The target was a flavin reductase-like domain-containing protein from Pseudomonadota.

Target sequence: MKKEWIEKKDFFEALSQTVATVSVVTTDGKFGRGGLTVTSMCSVSAEPPSILVCINKGSSVCDMIRRNRVMCVNILREDQANISDIFSRKLNDDSEDPFKAGEWVTANTGAPLLVNALISLDCHIQSELNHGTHFILIGNIEHSKLNQLGWPLVYRARGYEASVGLGSFS

Starting minibinder sequence: DPEYQILYNQLMEMIGAVLEENEGESAEEIGEALLEAFEEFLEEKGPSEEHEERLANIAYAIIFVIFQSQ

In silico complex, binder last:
């Protein structure tokens, strides 16, 4: 039996009202180690569990992630704005290793996991979609680390909780 | 589940085509095009209820991140 969809207008309005959590998406592998700050992501309860992120094509890390075929989505805590700034390339110092900020480990894929992030989602990339200035990457989550203490870093600075940004549509 | 994987790959092809055809349009216009194409996809493929729900979760998540990225 088909479910009744909400009106497209109400759906799109709801999407425009959400706040964005701030994440650092990282990779490591044959094509190098890198990371970049993103604010566009959505988790999906699917088999296997999946997460989507939008990665700016202008970043050299974009091709690195796509070619390594692995990524970790590190959802930042409210006190990690410095890490967000470092991985958003707001500093014009190409000689500095951004991974000197914070503590990093690996789990299943080799992509760097931020030890004290709110949530780290270690992924193998399943699909990619070309969307304007970004690629939409769909990752299958192979390992997760959940820190249940703390508040997410948010882009709009409206003080929303971490649980708001991880919606499930099941 | 090989049947789901075929449907998933077909869904990705459809979404990719819609994104290419609507390059430069607003997130709302792209979202409308994706929803229409997805309804047609479901009518054509006739997936099981379980597969339909899984595919819908993916399609709606893609629309969500498109709005986030504008």
């Amino acid at each position: 039996m088909k479910k009744e969809w909400i009106e497209k207008k109400d759906f799109f309005e709801a999407l425009s009202q959400t706040v964005a959590t701030v994440s650092v998406v990282t990779t490591d592998g044959k094509f190098g180690r890198g990371g970049l700050t993103v604010t566009s992501m959505c988790s999906v309860s699917a088999e296997p569990p999946s997460i989507l992120v939008c990665i700016n094509k202008g970043s050299s890390v974009c091709d690195m992630i796509r070619r390594n075929r692995v990524m970790c989505v590190n959802i930042l805590r409210e006190d990690q704005a410095n890490i967000s700034d470092i991985f958003s390339r707001k500093l014009n110092d190409d000689s500095e290793d951004p991974f000197k900020a914070g503590e990093w480990v690996t789990a299943n894929t080799g992509a760097p996991l931020l030890v004290n992030a709110l949530i780290s989602l270690d992924c193998h990339i399943q699909s990619e979609l070309n969307h304007g200035t970004h690629f939409i990457l769909i990752g299958n989550i192979e390992h997760s680390k959940l820190n249940q203490l703390g508040w997410p870093l948010v882009y709009r600075a409206r003080g929303y909780e971490a649980s708001v940004g991880l919606g499930s549509f099941s | 589940d090989p049947e789901y994987q075929i449907l998933y790959n077909q869904l990705m092809e459809m979404i990719g085509a819609v994104l290419e055809e609507n390059e430069g349009e607003s997130a709302e216009e792209i979202g409308e095009a994706l929803l229409e194409a997805f309804e047609e996809f479901l009518e054509e493929k006739g997936p099981s209820e379980e597969h339909e729900e899984r595919l819908a979760n993916i399609a709606y998540a893609i629309i969500f991140v498109i709005f986030q990225s504008q």

Nothing was tested at the bench; all structures and effects on binding were predicted computationally.

## Trial 1: G31→F and N57→F

The parent sequence, meaning the best design so far, was initially the starting binder. Its G31 (helix 2) grazed target F12, and its N57 (helix 3) grazed target V44. The replacements G31→F and N57→F together appeared unfavorable to predicted binding. F31 lay against target K8, F11 and F12, but binder L35 lost its contacts there and F57 found no stable partner. One new ring may simply have displaced existing packing.

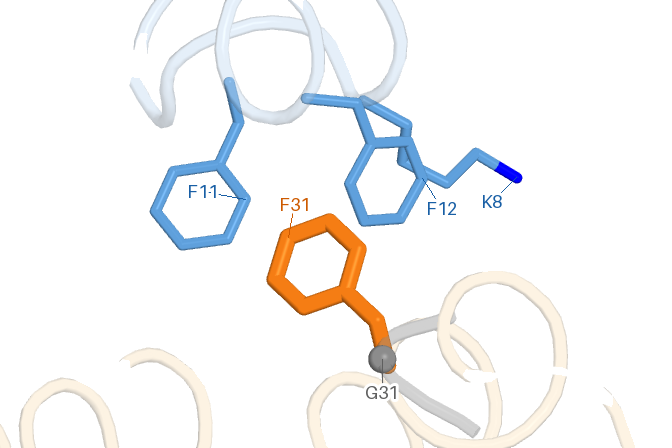
G31→F beside target K8, F11 and F12, with the old side chain in gray, the new one in orange and target residues in blue. Here and below, any dashes link polar atoms that lie close in one sampled model; the description keeps to bonds found in a majority of the models.

## Trial 2: L19→F and F67→L

Binder L19 (helix 1) brushed target L129, N130 and H131, while F67 (helix 3) rested on target F12 and L15. The binder bearing L19→F and F67→L was predicted to engage the target less tightly than the parent sequence. It could not be placed reliably, leaving the responsible replacement unclear.

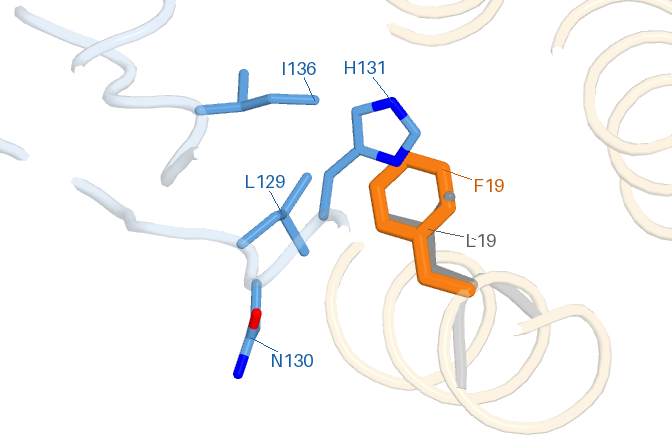
L19→F, overlaid on the parent pose, near target L129, N130, H131 and I136.

## Trial 3: E39→Q

Binder E39 (helix 2) had no persistent target contact. All told, the E39→Q variant was predicted to bind about as well as the parent sequence, which was retained. Q39 likewise made no lasting contact. The salt bridge from binder E36 to target K8 disappeared, suggesting that it contributed little.

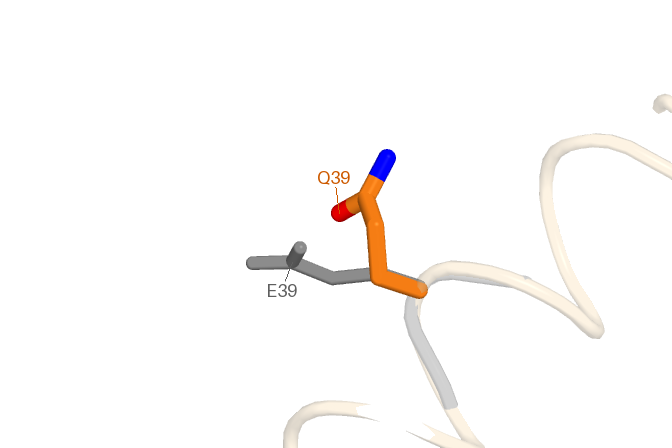
E39→Q, with no target residue close enough to be drawn.

## Trial 4: I63→Y and F67→I

In helix 3, binder I63 lightly contacted target F11, F12 and L15, and F67 covered the latter pair. The variant with I63→Y and F67→I showed poorer predicted binding. No dependable complex emerged; crowding by tyrosine or loss of the ring at 67 could each have contributed.

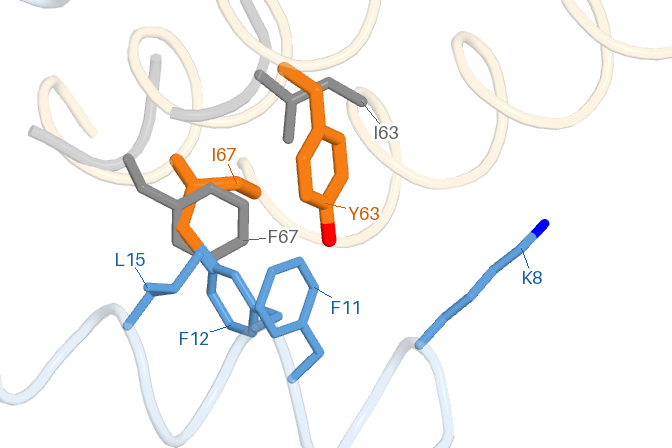
I63→Y and F67→I near target K8, F11, F12 and L15.

## Trial 5: I63→E

Binder I63, at the edge of target F11, F12 and L15, was next changed alone. In the parent sequence, I63→E seemed highly unfavorable to modelled binding. The pose became uncertain. A carboxylate is costly to bury among nonpolar groups, which may explain why so lightly engaged a position mattered.

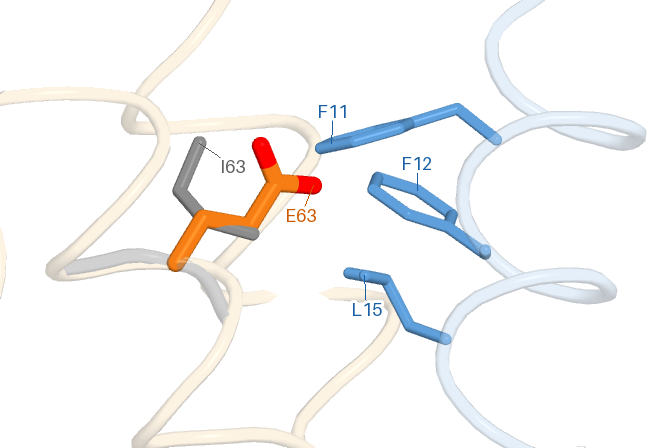
I63→E, overlaid on the parent pose, near target F11, F12 and L15.

## Trial 6: E36→Q and I62→Y

Binder E36 (helix 2) formed a salt bridge with target K8, and I62 (helix 3) sat against target L52 and L129. With E36→Q and I62→Y, the binder was expected to engage the target far less tightly, and its placement was unreliable. Since the salt bridge had seemed dispensable in trial 3, the bulky tyrosine was the likelier cause, although it was not tested alone.

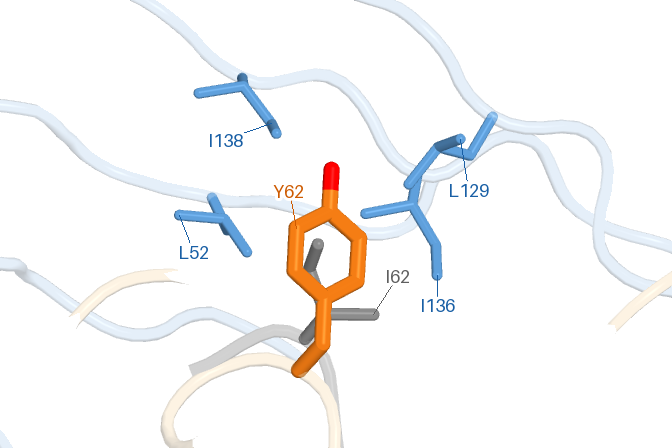
I62→Y, overlaid on the parent pose, near target L52, L129, I136 and I138.

## Trial 7: N9→D and N57→E

Binder N9 (helix 1) lacked a stable target partner, and N57 only skimmed target V44. Overall, the variant with N9→D and N57→E was predicted to bind more strongly, and it became the parent sequence. D9 remained unengaged, whereas E57 lay against V44 and hydrogen-bonded to the backbone of target S45. Glutamate's reach and ability to accept hydrogen bonds probably suited this loop edge, though an effect of D9 could not be excluded.

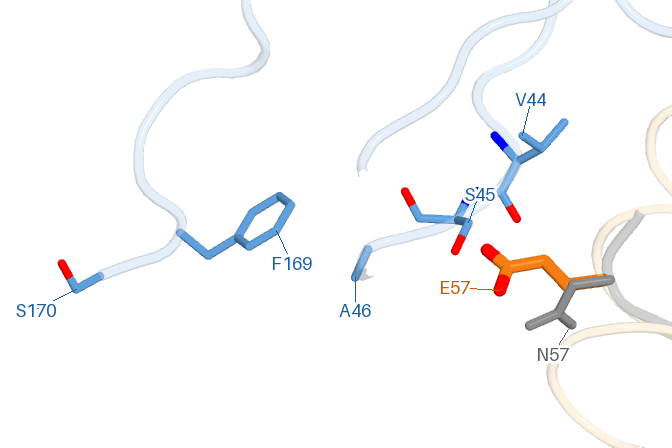
N57→E near target V44, S45, A46, F169 and S170.

## Trial 8: L35→F and A56→G

Binder L35 (helix 2) contacted target K8 and F12, while A56 (helix 3) had no regular partner. The variant with L35→F and A56→G showed essentially unchanged predicted binding and was not adopted. F35 kept K8 but lost F12, and G56 grazed target W5. New packing of binder E32 on K8 and I63 on target F11 may have offset the loss.

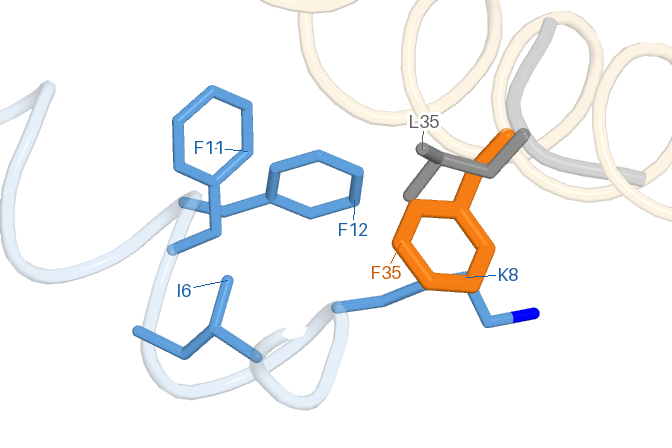
L35→F near target I6, K8, F11 and F12.

## Trial 9: F67→T

Binder F67 lay across target F12 and L15. The replacement F67→T appeared strongly unfavorable to computed binding. T67 still reached both residues, and binder I63 gained packing nearby, but binder A61, V65 and Q68 lost contact with target L52, C42 and S40, respectively. The small, polar side chain probably covered the patch poorly and unsettled helix 3.

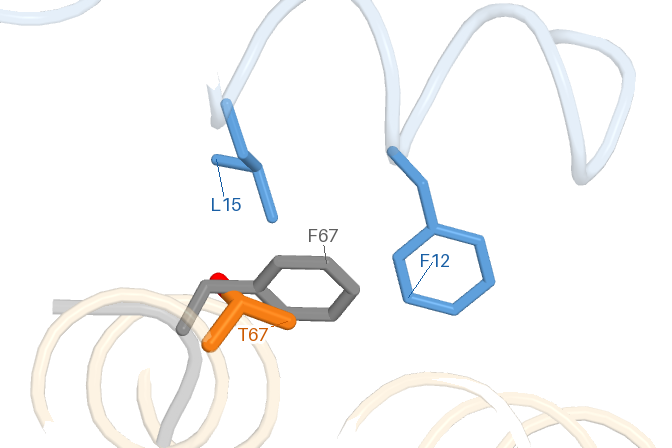
F67→T beside target F12 and L15.

## Trial 10: V65→F

Binder V65 (helix 3) nestled among target M41, C42, L52, C54 and I136. The binder bearing V65→F was predicted to engage the target much less tightly than the parent sequence. No credible pose was found, plausibly because a site already filled by valine had no room for a ring.

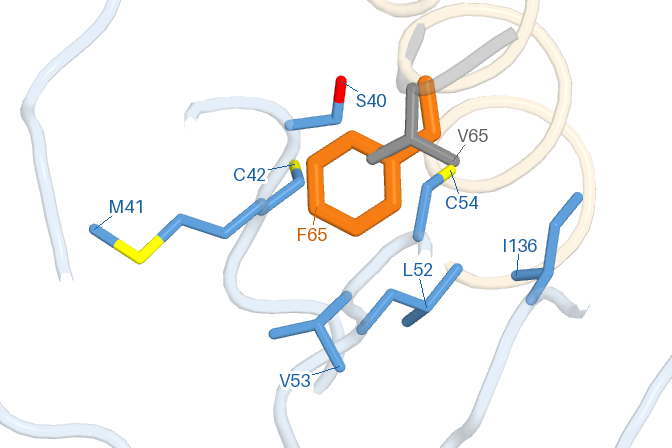
V65→F, overlaid on the parent pose, among target S40, M41, C42, L52, V53, C54 and I136.

## Trial 11: Y8→L and E32→F

Binder Y8 (helix 1) lay on target Q126 and S127 and hydrogen-bonded to S127, while E32 (helix 2) leaned on target F12. Taken together, Y8→L and E32→F gave a variant predicted to bind far more weakly. L8 merely brushed Q126, whereas F32 contacted target K8 and F12, and binder L19 settled on target L129. Losing tyrosine's reach and hydroxyl may have outweighed these gains, but the replacements were not separated.

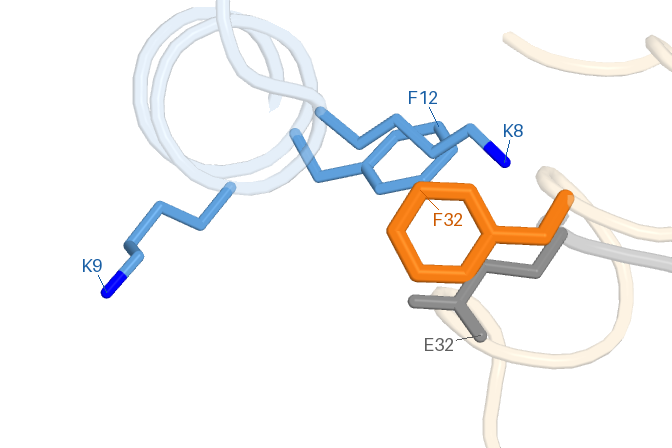
E32→F near target K8, K9 and F12.

## Trial 12: S69→N

Binder S69, at the end of helix 3, touched target C54 and hydrogen-bonded through its backbone to target S40. The S69→N variant showed better predicted binding and became the parent sequence. N69 preserved those interactions and added packing and hydrogen bonds with target S40 and H134. The longer amide, both donor and acceptor, apparently reached polar partners that serine could not.

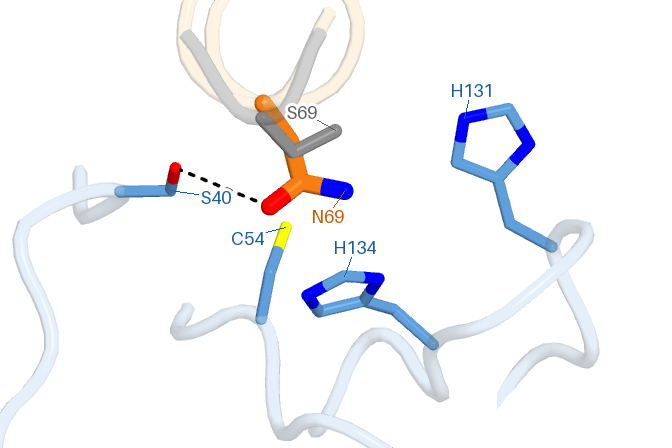
S69→N near target S40, C54, H131 and H134.

## Trial 13: L35→Y

In the current parent sequence, L35 contacted target K8, F11 and F12. The replacement L35→Y seemed largely inconsequential for predicted binding and was not kept. Y35 retained only K8, and binder E28 lost target F12. As in trial 8, a ring appeared tolerable here without advantage, though the contacts did not explain why these losses cost so little.

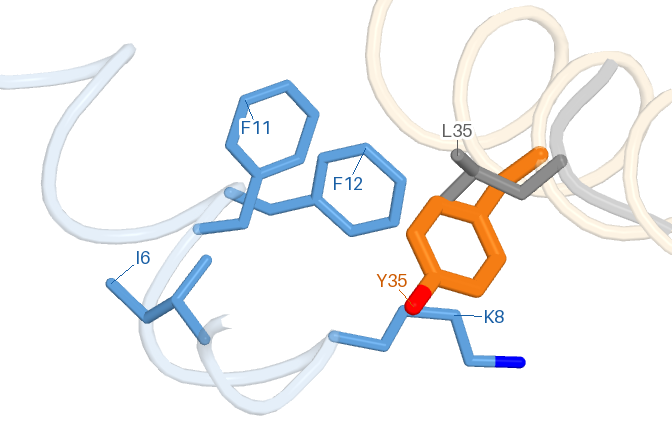
L35→Y near target I6, K8, F11 and F12.

## Trial 14: F67→W

Binder F67 still rested on target F12 and L15. The binder bearing F67→W was modelled as engaging the target less tightly than the parent sequence. W67 kept both contacts, but binder E32 and L35 lost theirs with F12. Given the threonine result, this site seemed to need a close fit, with the larger indole perhaps pushing helix 2 away.

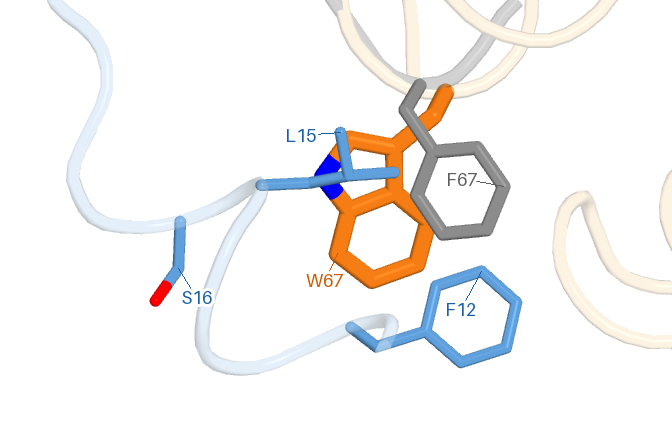
F67→W near target F12, L15 and S16.

## Trial 15: F64→L and F67→D

Binder F64 (helix 3) spanned target L15, T18 and C42, alongside F67 on target F12 and L15. All told, the variant with F64→L and F67→D was predicted to bind far more weakly. L64 retained only L15, which D67 scarcely reached. Binder R54 and E57 also lost their interactions with target A46, and A61 left target L52. Removing both rings and placing a charge against nonpolar residues probably loosened much of the helix.

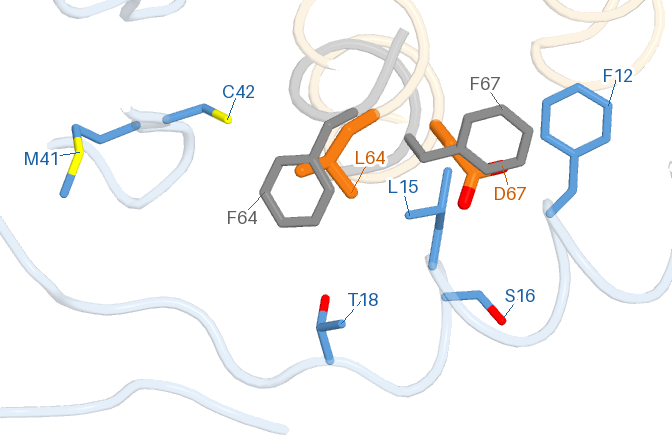
F64→L and F67→D near target F12, L15, S16, T18, M41 and C42.

## Trial 16: M12→I and I15→V

In helix 1, binder M12 contacted target S127, L129 and I138, and I15 touched L129. The variant with M12→I and I15→V showed improved predicted binding and became the parent sequence. I12 kept S127 and L129 but lost I138, V15 kept L129, and binder R54 lost its packing on target A46. These contacts did not explain the gain; shorter, less flexible side chains may have fitted the strand better.

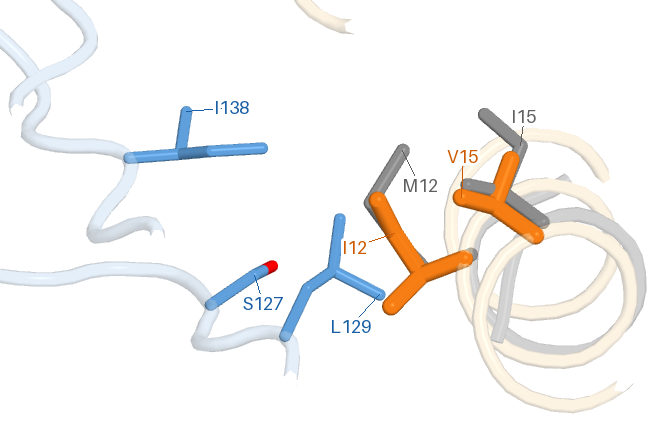
M12→I and I15→V near target S127, L129 and I138.

## Trial 17: E28→R and Q68→S

Binder E28 (helix 2) lay against target F12, while Q68 (helix 3) touched target S40 and hydrogen-bonded to the backbone of target M41. Together, E28→R and Q68→S appeared very unfavorable to predicted binding. R28 kept F12, and S68 contacted S40, bonding to it through the binder backbone, but the M41 bond was gone. Serine's short reach or a positive charge near target K8 could have been responsible.

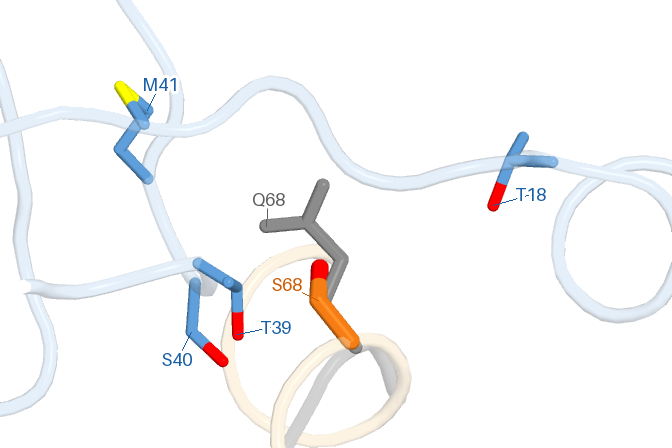
Q68→S near target T18, T39, S40 and M41.

## The resulting design

The best design carried N9→D, M12→I, I15→V, N57→E and S69→N. It was predicted to bind far better than the starting binder, with a confidently modelled interface.

Final sequence: DPEYQILYDQLIEMVGAVLEENEGESAEEIGEALLEAFEEFLEEKGPSEEHEERLAEIAYAIIFVIFQNQ

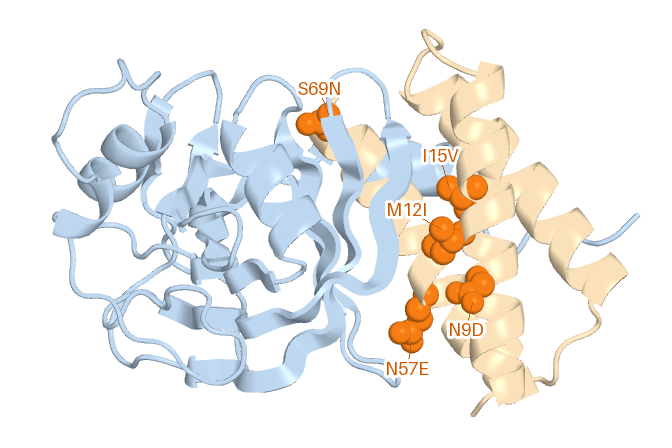
The final complex, with the target in pale blue, the binder in pale orange and side chains differing from the start as orange spheres.

The predictions favored a closely fitted nonpolar face on binder helix 3. Small A61 and V65 lay on the target strands around C42 and L52, with aliphatic I62 and I66 reaching target L129 and I136. F64 and F67 covered target L15 and its neighbors, with uncharged I63 alongside. Phenylalanine outperformed both threonine and tryptophan at 67.

Around this core, the predictions favored polar side chains long enough to hydrogen-bond: above all N69 with target S40 and H134, and, on evidence from paired replacements, E57 with the target S45–A46 backbone, Q68 with the target M41 backbone and Y8 with target S127. Compact, branched residues at binder 12 and 15 jointly suited target L129. The modelled results argued against a ring at 65, a negative charge at 63 and, less certainly, tyrosine at 62 or aspartate at 67, while added aromatic bulk on helix 2 brought no predicted benefit.